# Substitutions in a helical minibinder against a bacterial enoyl-CoA hydratase

The target is a bacterial enoyl-CoA hydratase: MAAVERERRGKVEILTINRPEARNAINGDVTAAMGAALDDLAADDDCWVVVLTGAGDKSFSAGMDLKAFASGQGAGIIDANGFASVTRRQFAKPLIAAVNGAALAGGCEIMLSCDLVVAAEHAVFGIPEAKRGLIAGAGGLIRLPRRIPRAVALELALTGEPIDAQRALQVGLINRVVPAGRLMDEALDLAGTIAANAPLAVRNSKKVMLGSADLPEIEAWTLNDGTFAEVFTSADAMEGAVAFAEKRPPNWQGK

The starting design is a 65-residue minibinder: MSKEEKEEEDEAIRKQVVKEIRQLFFKTYRLLAELKENGEATSENLRKLFAEFFRQLAALYARLP

Predicted starting complex, target first:
Amino acid sequence: MAAVERERRGKVEILTINRPEARNAINGDVTAAMGAALDDLAADDDCWVVVLTGAGDKSFSAGMDLKAFASGQGAGIIDANGFASVTRRQFAKPLIAAVNGAALAGGCEIMLSCDLVVAAEHAVFGIPEAKRGLIAGAGGLIRLPRRIPRAVALELALTGEPIDAQRALQVGLINRVVPAGRLMDEALDLAGTIAANAPLAVRNSKKVMLGSADLPEIEAWTLNDGTFAEVFTSADAMEGAVAFAEKRPPNWQGK
Amino acid sequence: MSKEEKEEEDEAIRKQVVKEIRQLFFKTYRLLAELKENGEATSENLRKLFAEFFRQLAALYARLP
């Protein structure tokens, strides 16, 4: 059985971490499969949006597989793109987490590496590392205070106590909460809405938003204006203007 | 003018406007390439270039039936 299952739905690819018996903990096989999939999808002109989820209904991911680490198999859990080959990755395409259950520790950090989050009502979220004398080392402390109010981010990380899906929605950690049976439908609806837009415009909007966040505003405008000019030269920029004039839906080619 | 004649006239106008939209893109692409070649693709010059592009695009859209 593949450590990460892959399924294509039109322009959307679903990646499923497939170790439900281990609460979808990340071992070397998961990291290798995730890395190969994301490398492939980055180069795949027919993939415009990626949805990442976990198998089963109990856990999105529990984080690092401690059994694999203790047995000396921990070397492959982190690669040049970080934990699970995602937490330090520069990925241009939209990445949606469909959180099917608990997203704790490294699992929460995988979620925080995604751009958008749809969660099942029963999902829980937490950074409990301080309870073990550690800190979240895979980007949680960097990303959490950028996504939610700083005081709430500090409470999560410093207490180590999890929050439920309704609280996560309230504070802006996640975008949507739905019953578990509707999770994938809702994630695919969100992905489909994004995939209905020009993919280069989508990717470059993400690039400017993420790339400008820590720049002085003058430098952010330089990034914005240069990126606008790059997108303007795409075939899709002309297609958008032409389709509007012709009163028809645009036909995006992704270039 | 019959309904069919009105629809044919509207479509002719639309085709001409679409043709001019494509020409506007190609003209703007050439100007952008010239700015880049001359090391002049500054934020100020890009803003001026695209302000003129959108002004002309809006005028073209206003001609649609």

The site is a mostly helical stretch near the target's C-terminus. Its middle is hydrophobic (Phe228, Ala229, Phe232, Met238, Ala241, Val242, Phe244), with Asp225 toward one end and Glu246 and Lys247 at the other. The binder lays two helices against it. Residues numbered above 200 are always the target's, and those up to 65 are the binder's.

All structures and binding outcomes here are computational predictions, with nothing measured. Each design is made from the best one so far, the incumbent, and compared with it.

## 1. Arginine 14 to valine, tyrosine 29 to lysine

Both residues sit on the first helix. Arg14 hydrogen bonds to the backbone of target Ala245 and lies against Glu246 and Lys247, while Tyr29 rests on Thr233. For this variant, the predicted strength of binding grows, and it becomes the incumbent.

Val14 keeps only the Glu246 contact, and Lys29 reaches Phe232 as well as Thr233. Removing a positive charge beside Lys247 may outweigh the lost hydrogen bond, or lysine's methylene chain may pack usefully on Phe232.

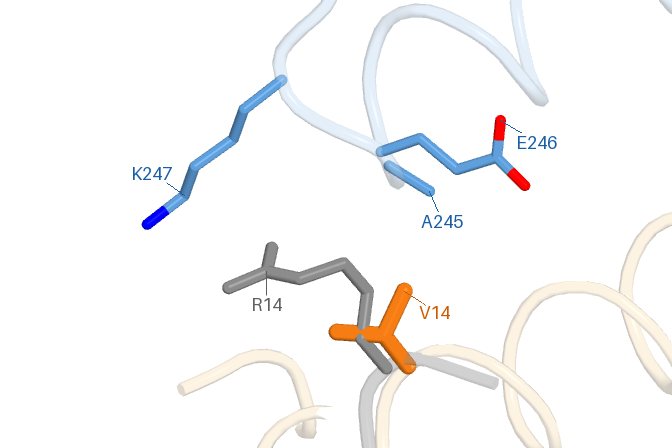
Arginine 14 to valine beside Ala245, Glu246 and Lys247, with the old side chain gray, the new one orange and target residues blue. Dashes in these pictures mark polar contacts in a single prediction; only those that persist from model to model count as bonds in the text.

## 2. Glutamate 40 to lysine, alanine 41 to phenylalanine

These residues lie in the loop between the helices, and neither holds a contact with the target. Following the substitutions, the complex shows essentially unchanged predicted binding, so the incumbent stays.

Lys40 remains free, Phe41 settles on target Ala229, and binder Leu32 shifts from Ala229 to Phe232. The new ring seems to redistribute packing without a net gain.

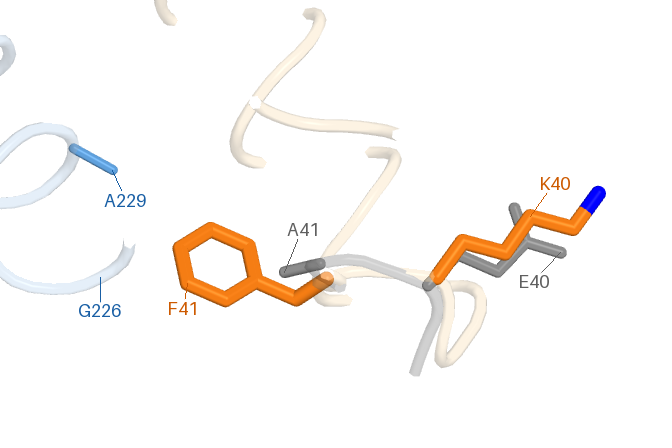
Alanine 41 to phenylalanine and glutamate 40 to lysine, with target Gly226 and Ala229.

## 3. Isoleucine 21 to tyrosine, phenylalanine 54 to methionine

Ile21, on the first helix, grazes target Ala241, Val242 and Ala245, and Phe54, on the second, leans on Phe228. Relative to the incumbent, modelled binding deteriorates sharply.

The binder can no longer be placed reliably, so there are no new contacts to read. Tyrosine may be too large for the space at position 21, but the methionine could also contribute.

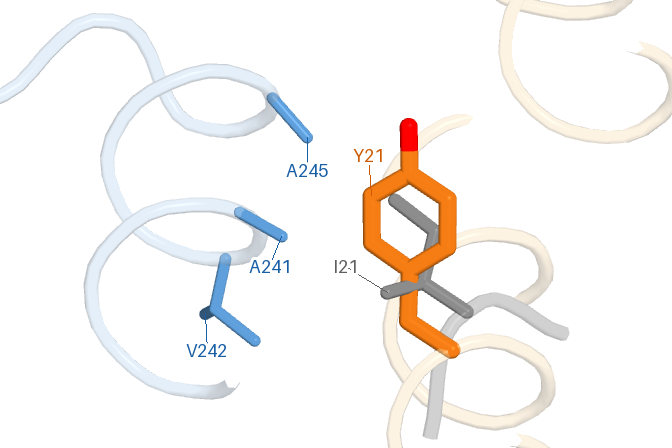
Isoleucine 21 to tyrosine, with target Ala241, Val242 and Ala245.

## 4. Glutamate 8 to lysine, alanine 51 to arginine

Glu8 on the first helix and Ala51 on the second make no lasting contact with the target. The prediction is practically unaltered binding, and neither substitution is kept.

Lys8 and Arg51 also stay clear of the target, which appears indifferent to extra positive charge at these positions.

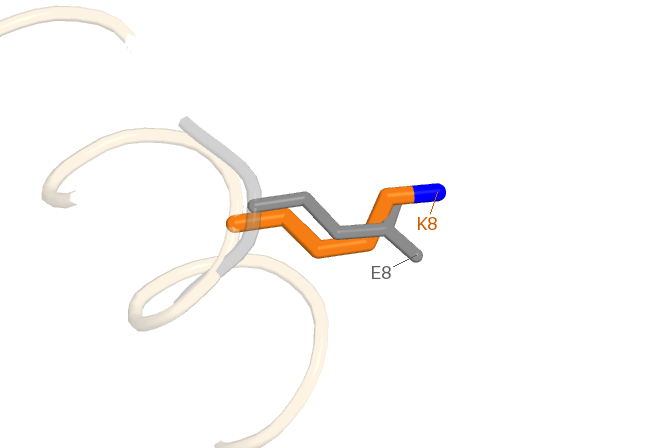
Glutamate 8 to lysine, with no target residue near enough to draw.

## 5. Phenylalanine 50 to tryptophan, proline 65 to aspartate

Phe50, on the second helix, sits against target Phe228, Ala229 and Phe232. The terminal Pro65 makes a backbone hydrogen bond with Lys247. Under these substitutions, the interface is expected to become much weaker.

Trp50 touches the same residues, but binder Ser43 and Leu46 come off Asp225, and Asp65 lets go of Lys247. Ile21 does gain packing on Ala241. The larger ring may lever the start of the second helix away, though the change at the terminus could matter too.

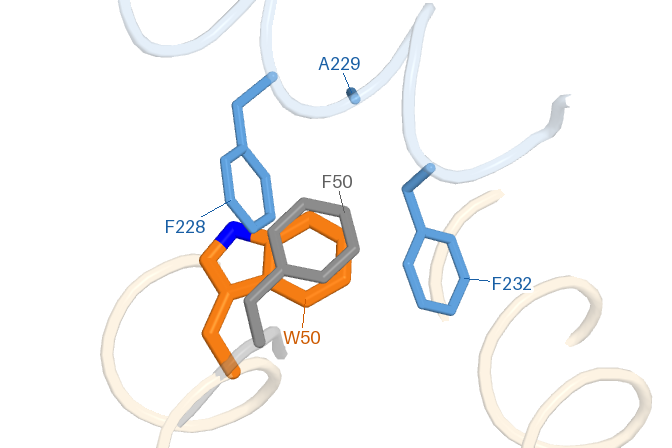
Phenylalanine 50 to tryptophan, with target Phe228, Ala229 and Phe232.

## 6. Lysine 29 to leucine, phenylalanine 50 to tyrosine

Lys29 lies along target Phe232 and Thr233, next to the patch that Phe50 covers. For this pair, the computed strength of binding shrinks greatly.

Leu29 keeps the lysine's partners. Tyr50 loses Ala229, as does binder Leu32, and Ser43 parts from Asp225. A hydroxyl is costly to bury without a partner and may suit this nonpolar patch poorly, although the leucine's effect cannot be separated out.

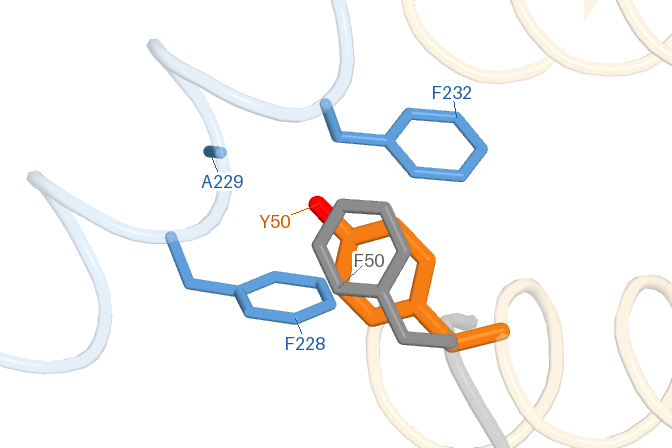
Phenylalanine 50 to tyrosine, with target Phe228, Ala229 and Phe232.

## 7. Isoleucine 21 to leucine, leucine 46 to alanine

Ile21 only brushes the target, whereas Leu46, early in the second helix, presses on Asp225 and Ala229. Following these substitutions, the modelled complex shows severely impaired binding.

Leu21 makes the same glancing contacts as isoleucine. Ala46 no longer reaches the target, and Ser43 loses its packing against Asp225. The gap left at position 46 is the likelier cause.

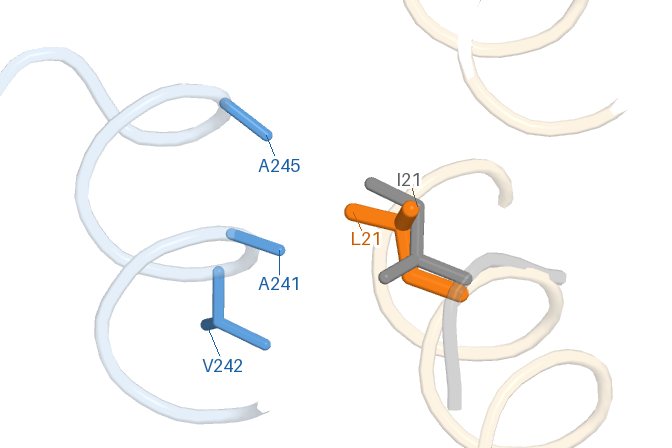
Isoleucine 21 to leucine, with target Ala241, Val242 and Ala245.

## 8. Phenylalanine 54 to arginine, alanine 59 to lysine

On the second helix, Phe54 contacts target Phe228, and Ala59 has no regular partner on the target. Relative to the incumbent, predicted binding improves greatly. This design takes over, carrying Val14 and Lys29 with it.

Arg54 merely skims Phe228 and Lys59 stays off the target, so the contacts do not explain the gain. Long, charged side chains suit exposed helix surfaces, and either might help the binder hold its shape, but that is conjecture.

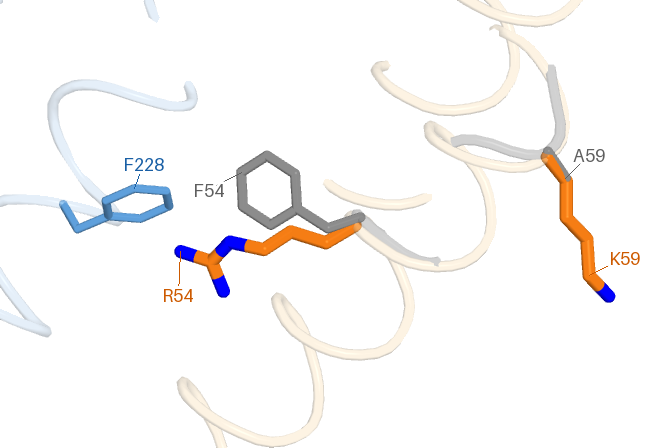
Phenylalanine 54 to arginine and alanine 59 to lysine, with target Phe228.

## 9. Phenylalanine 50 to leucine, phenylalanine 53 to tyrosine

These rings, a helical turn apart, both meet target Phe232, and Phe50 also covers Phe228 and Ala229. The calculation returns strongly impaired binding.

Leu50 loses Ala229, while Tyr53 stays on Phe232. Binder Phe25 and Lys29 slip off Phe232 and Pro65 loses its hydrogen bond, although Ile21 picks up Ala241 and Leu32 picks up Thr233. Either substitution could have disturbed the close fit around Phe232.

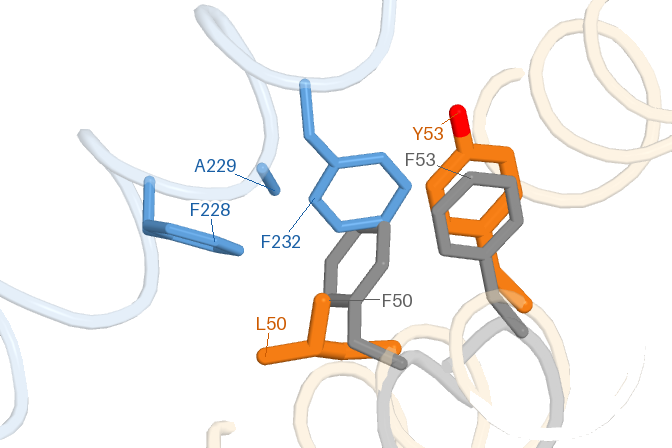
Phenylalanine 50 to leucine and phenylalanine 53 to tyrosine, with target Phe228, Ala229 and Phe232.

## 10. Lysine 29 to valine, serine 43 to arginine

Lys29 contacts target Phe232 and Thr233, and Ser43, at the start of the second helix, hydrogen bonds to Asp225. With these substitutions, the interface is predicted to become far weaker.

No dependable binding arrangement emerges. Arginine could in principle pair with aspartate, but it may not fit where serine sits so close. Valine, shorter than lysine and less at home in a helix, may add to the cost.

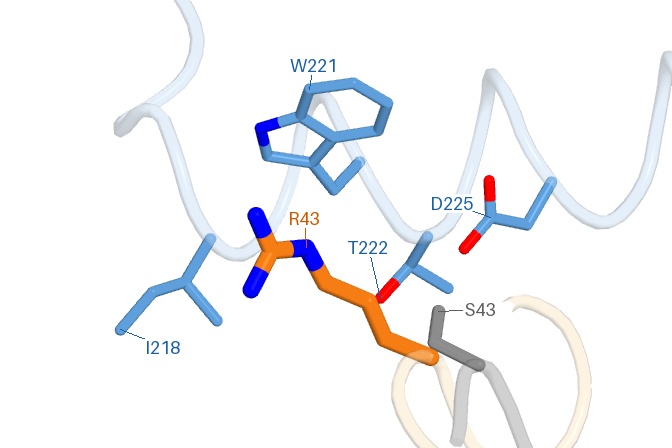
Serine 43 to arginine, with target Ile218, Trp221, Thr222 and Asp225.

## 11. Arginine 22 to lysine, phenylalanine 53 to methionine

Arg22, on the first helix, lies across target Met238 and Val242, and Phe53 meets Phe232. For this variant, the predicted strength of binding shrinks.

Both new side chains keep those partners, but Thr28 and Lys29 leave Phe232 and the Pro65 hydrogen bond goes. Leu32 and Phe50 gain Thr233, and binder Lys36 forms a salt bridge with target Glu230. These additions apparently cannot make up for looser packing around Phe232.

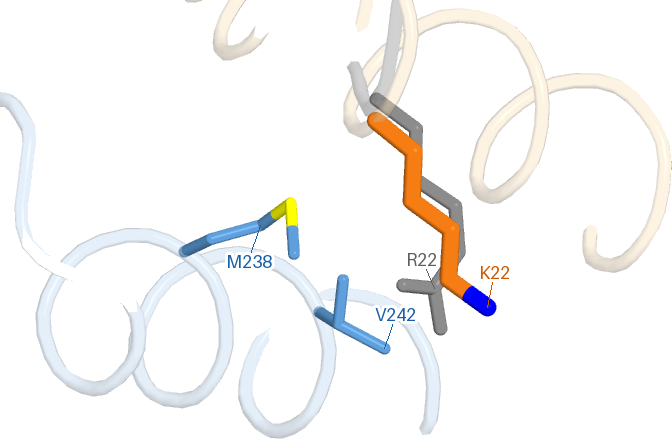
Arginine 22 to lysine, with target Met238 and Val242.

## 12. Lysine 29 to valine, phenylalanine 50 to valine

Lys29 and Phe50 approach target Phe232 from different helices. Following their replacement, the complex shows much poorer computed binding.

Val29 retains only Thr233, and Val50 loses Ala229. Phe25 also leaves Phe232, Leu46 leaves Asp225, and Pro65 releases Lys247. The valines are probably too short to fill this region. Every replacement of Phe50 so far has fared badly, though always alongside another substitution.

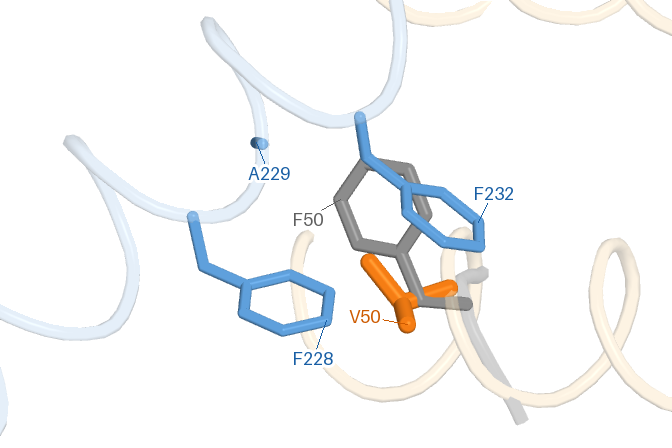
Phenylalanine 50 to valine, with target Phe228, Ala229 and Phe232.

## 13. Arginine 22 to glutamate, phenylalanine 25 to glutamine

Arg22 covers target Met238 and Val242, while Phe25, a turn along, nestles among Phe232, Ala237, Met238 and Ala241. The prediction is greatly impaired binding.

The binder's position becomes too uncertain to assign contacts. Putting a polar amide into the hydrophobic middle of the site is a plausible cause, although the charge reversal at position 22 may share the blame.

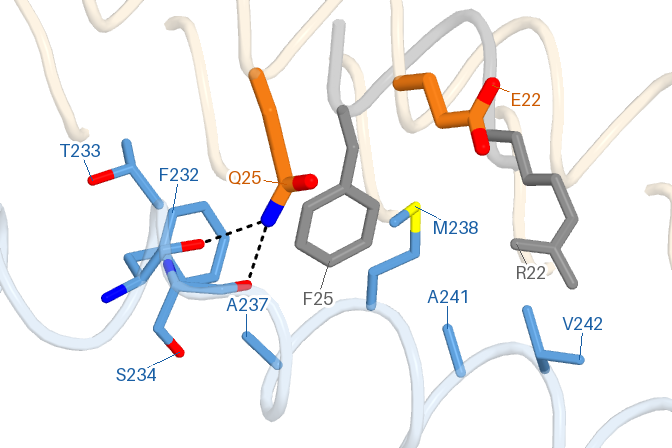
Phenylalanine 25 to glutamine and arginine 22 to glutamate, with target residues including Phe232, Ala237, Met238, Ala241 and Val242.

## 14. Isoleucine 21 to leucine, tyrosine 61 to lysine

Ile21 lightly touches target Ala241, Val242 and Ala245. Tyr61, late in the second helix, rests on Phe244 and hydrogen bonds to the backbone of Ala241. Under these substitutions, the modelled interface becomes weaker.

Lys61 keeps Phe244 but lacks the hydrogen bond. Leu21 now packs against Ala241, and binder Leu64 reaches Phe244. The decline despite this added packing suggests that the tyrosine's ring or hydroxyl matters.

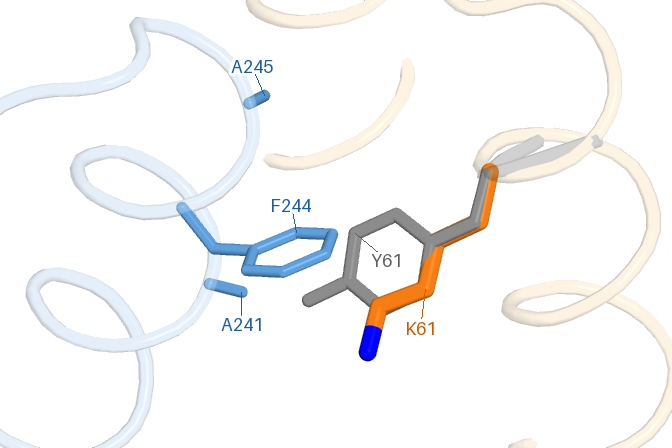
Tyrosine 61 to lysine, with target Ala241, Phe244 and Ala245.

## 15. Tyrosine 61 to methionine, leucine 64 to methionine

Tyr61 spans target Ala241 and Phe244, and Leu64, in the binder's tail, sits on Ala245. For the double methionine variant, the expected strength of binding falls.

Met61 touches Phe244 and Ala245, and Met64 keeps Ala245. The hydrogen bonds to Ala241 and Lys247 disappear, along with Val14's contact with Glu246, while Lys29 gains a bond to the Thr233 backbone. Hydrophobic contact alone seems not to replace the tyrosine, though Met64 may play a part.

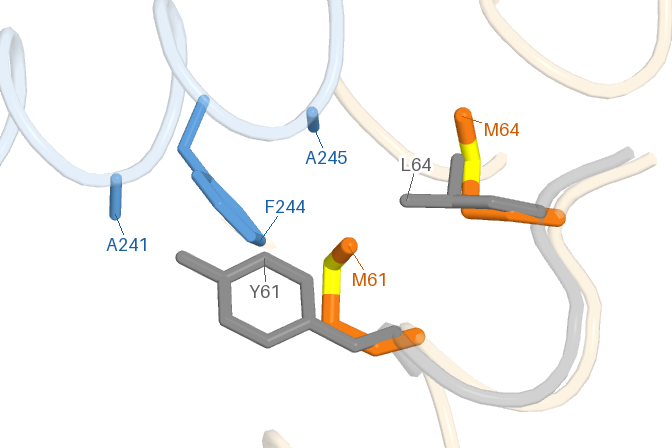
Tyrosine 61 to methionine and leucine 64 to methionine, with target Ala241, Phe244 and Ala245.

## 16. Arginine 22 to lysine, arginine 47 to glutamine

Arg22 lies on target Met238 and Val242. Arg47, on the second helix, forms a salt bridge with Asp225 in the starting design but hardly reaches it in the incumbent. Predicted binding persists about unchanged, and the incumbent stays.

Lys22 preserves the packing and Gln47 is out of contact, so neither arginine looks essential. Lysine's acceptance here also points to methionine 53 as the likelier problem in design 11.

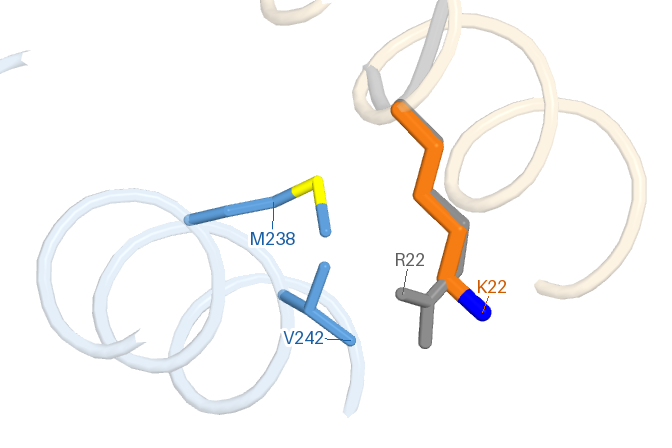
Arginine 22 to lysine, beside target Met238 and Val242.

## 17. Leucine 32 to alanine, tyrosine 61 to glutamine

Leu32, late in the first helix, contacts target Ala229, while Tyr61 holds Ala241 and Phe244 at the other end of the site. The calculation gives heavily impaired binding.

Ala32 just grazes Thr233, and Gln61 just grazes Phe244, without the hydrogen bond. Lys29 also loses Phe232, and Leu46 loses Asp225. Shrinking both side chains probably loosens the interface in both regions at once.

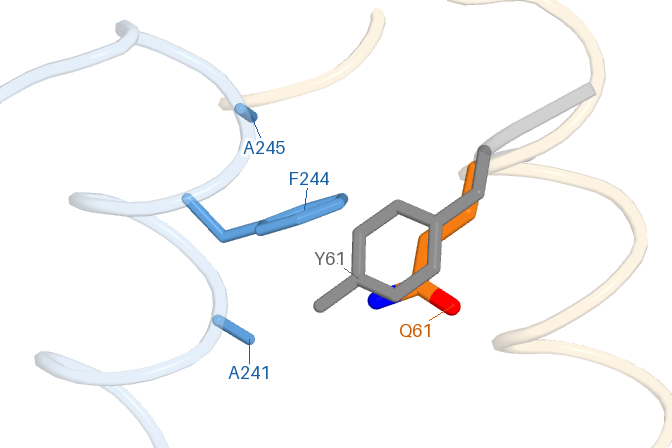
Tyrosine 61 to glutamine, with target Ala241, Phe244 and Ala245.

## What this target wants from a binder

The overall best is design 8, which has a confidently modelled interface and is predicted to bind far better than the start. It carries arginine 14 to valine, tyrosine 29 to lysine, phenylalanine 54 to arginine and alanine 59 to lysine.

Its sequence is: MSKEEKEEEDEAIVKQVVKEIRQLFFKTKRLLAELKENGEATSENLRKLFAEFRRQLAKLYARLP

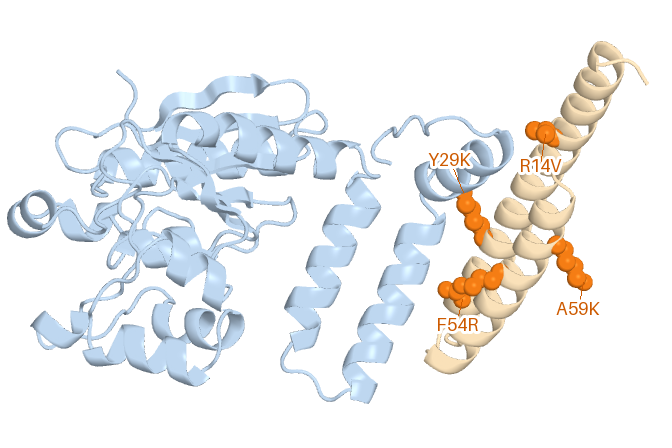
The whole final complex, with the target pale blue, the binder pale orange and the side chains that differ from the start as orange spheres.

The predictions favor a closely fitted hydrophobic center, with binder phenylalanines 25, 50 and 53 gathered around target Phe232 and supported by Thr28 and Lys29. On one side they favor leucines 32 and 46 over Ala229, and a small hydrogen-bonding serine at 43 against Asp225. On the other they favor tyrosine 61, which both packs against Phe244 and bonds to the Ala241 backbone. Arginine or lysine serves at 22, across Met238 and Val242, and Val18, Leu64 and Pro65 complete that end.

The predicted gains come with changes around this center: valine at 14 together with lysine at 29, and basic residues at 54 and 59. Because all substitutions come in pairs, the role of any single position remains an inference. With that caution, the predictions argue against resizing the central phenylalanines or making them more polar, trimming leucines 32 and 46, putting bulky residues at 21 or 43, and giving up tyrosine 61.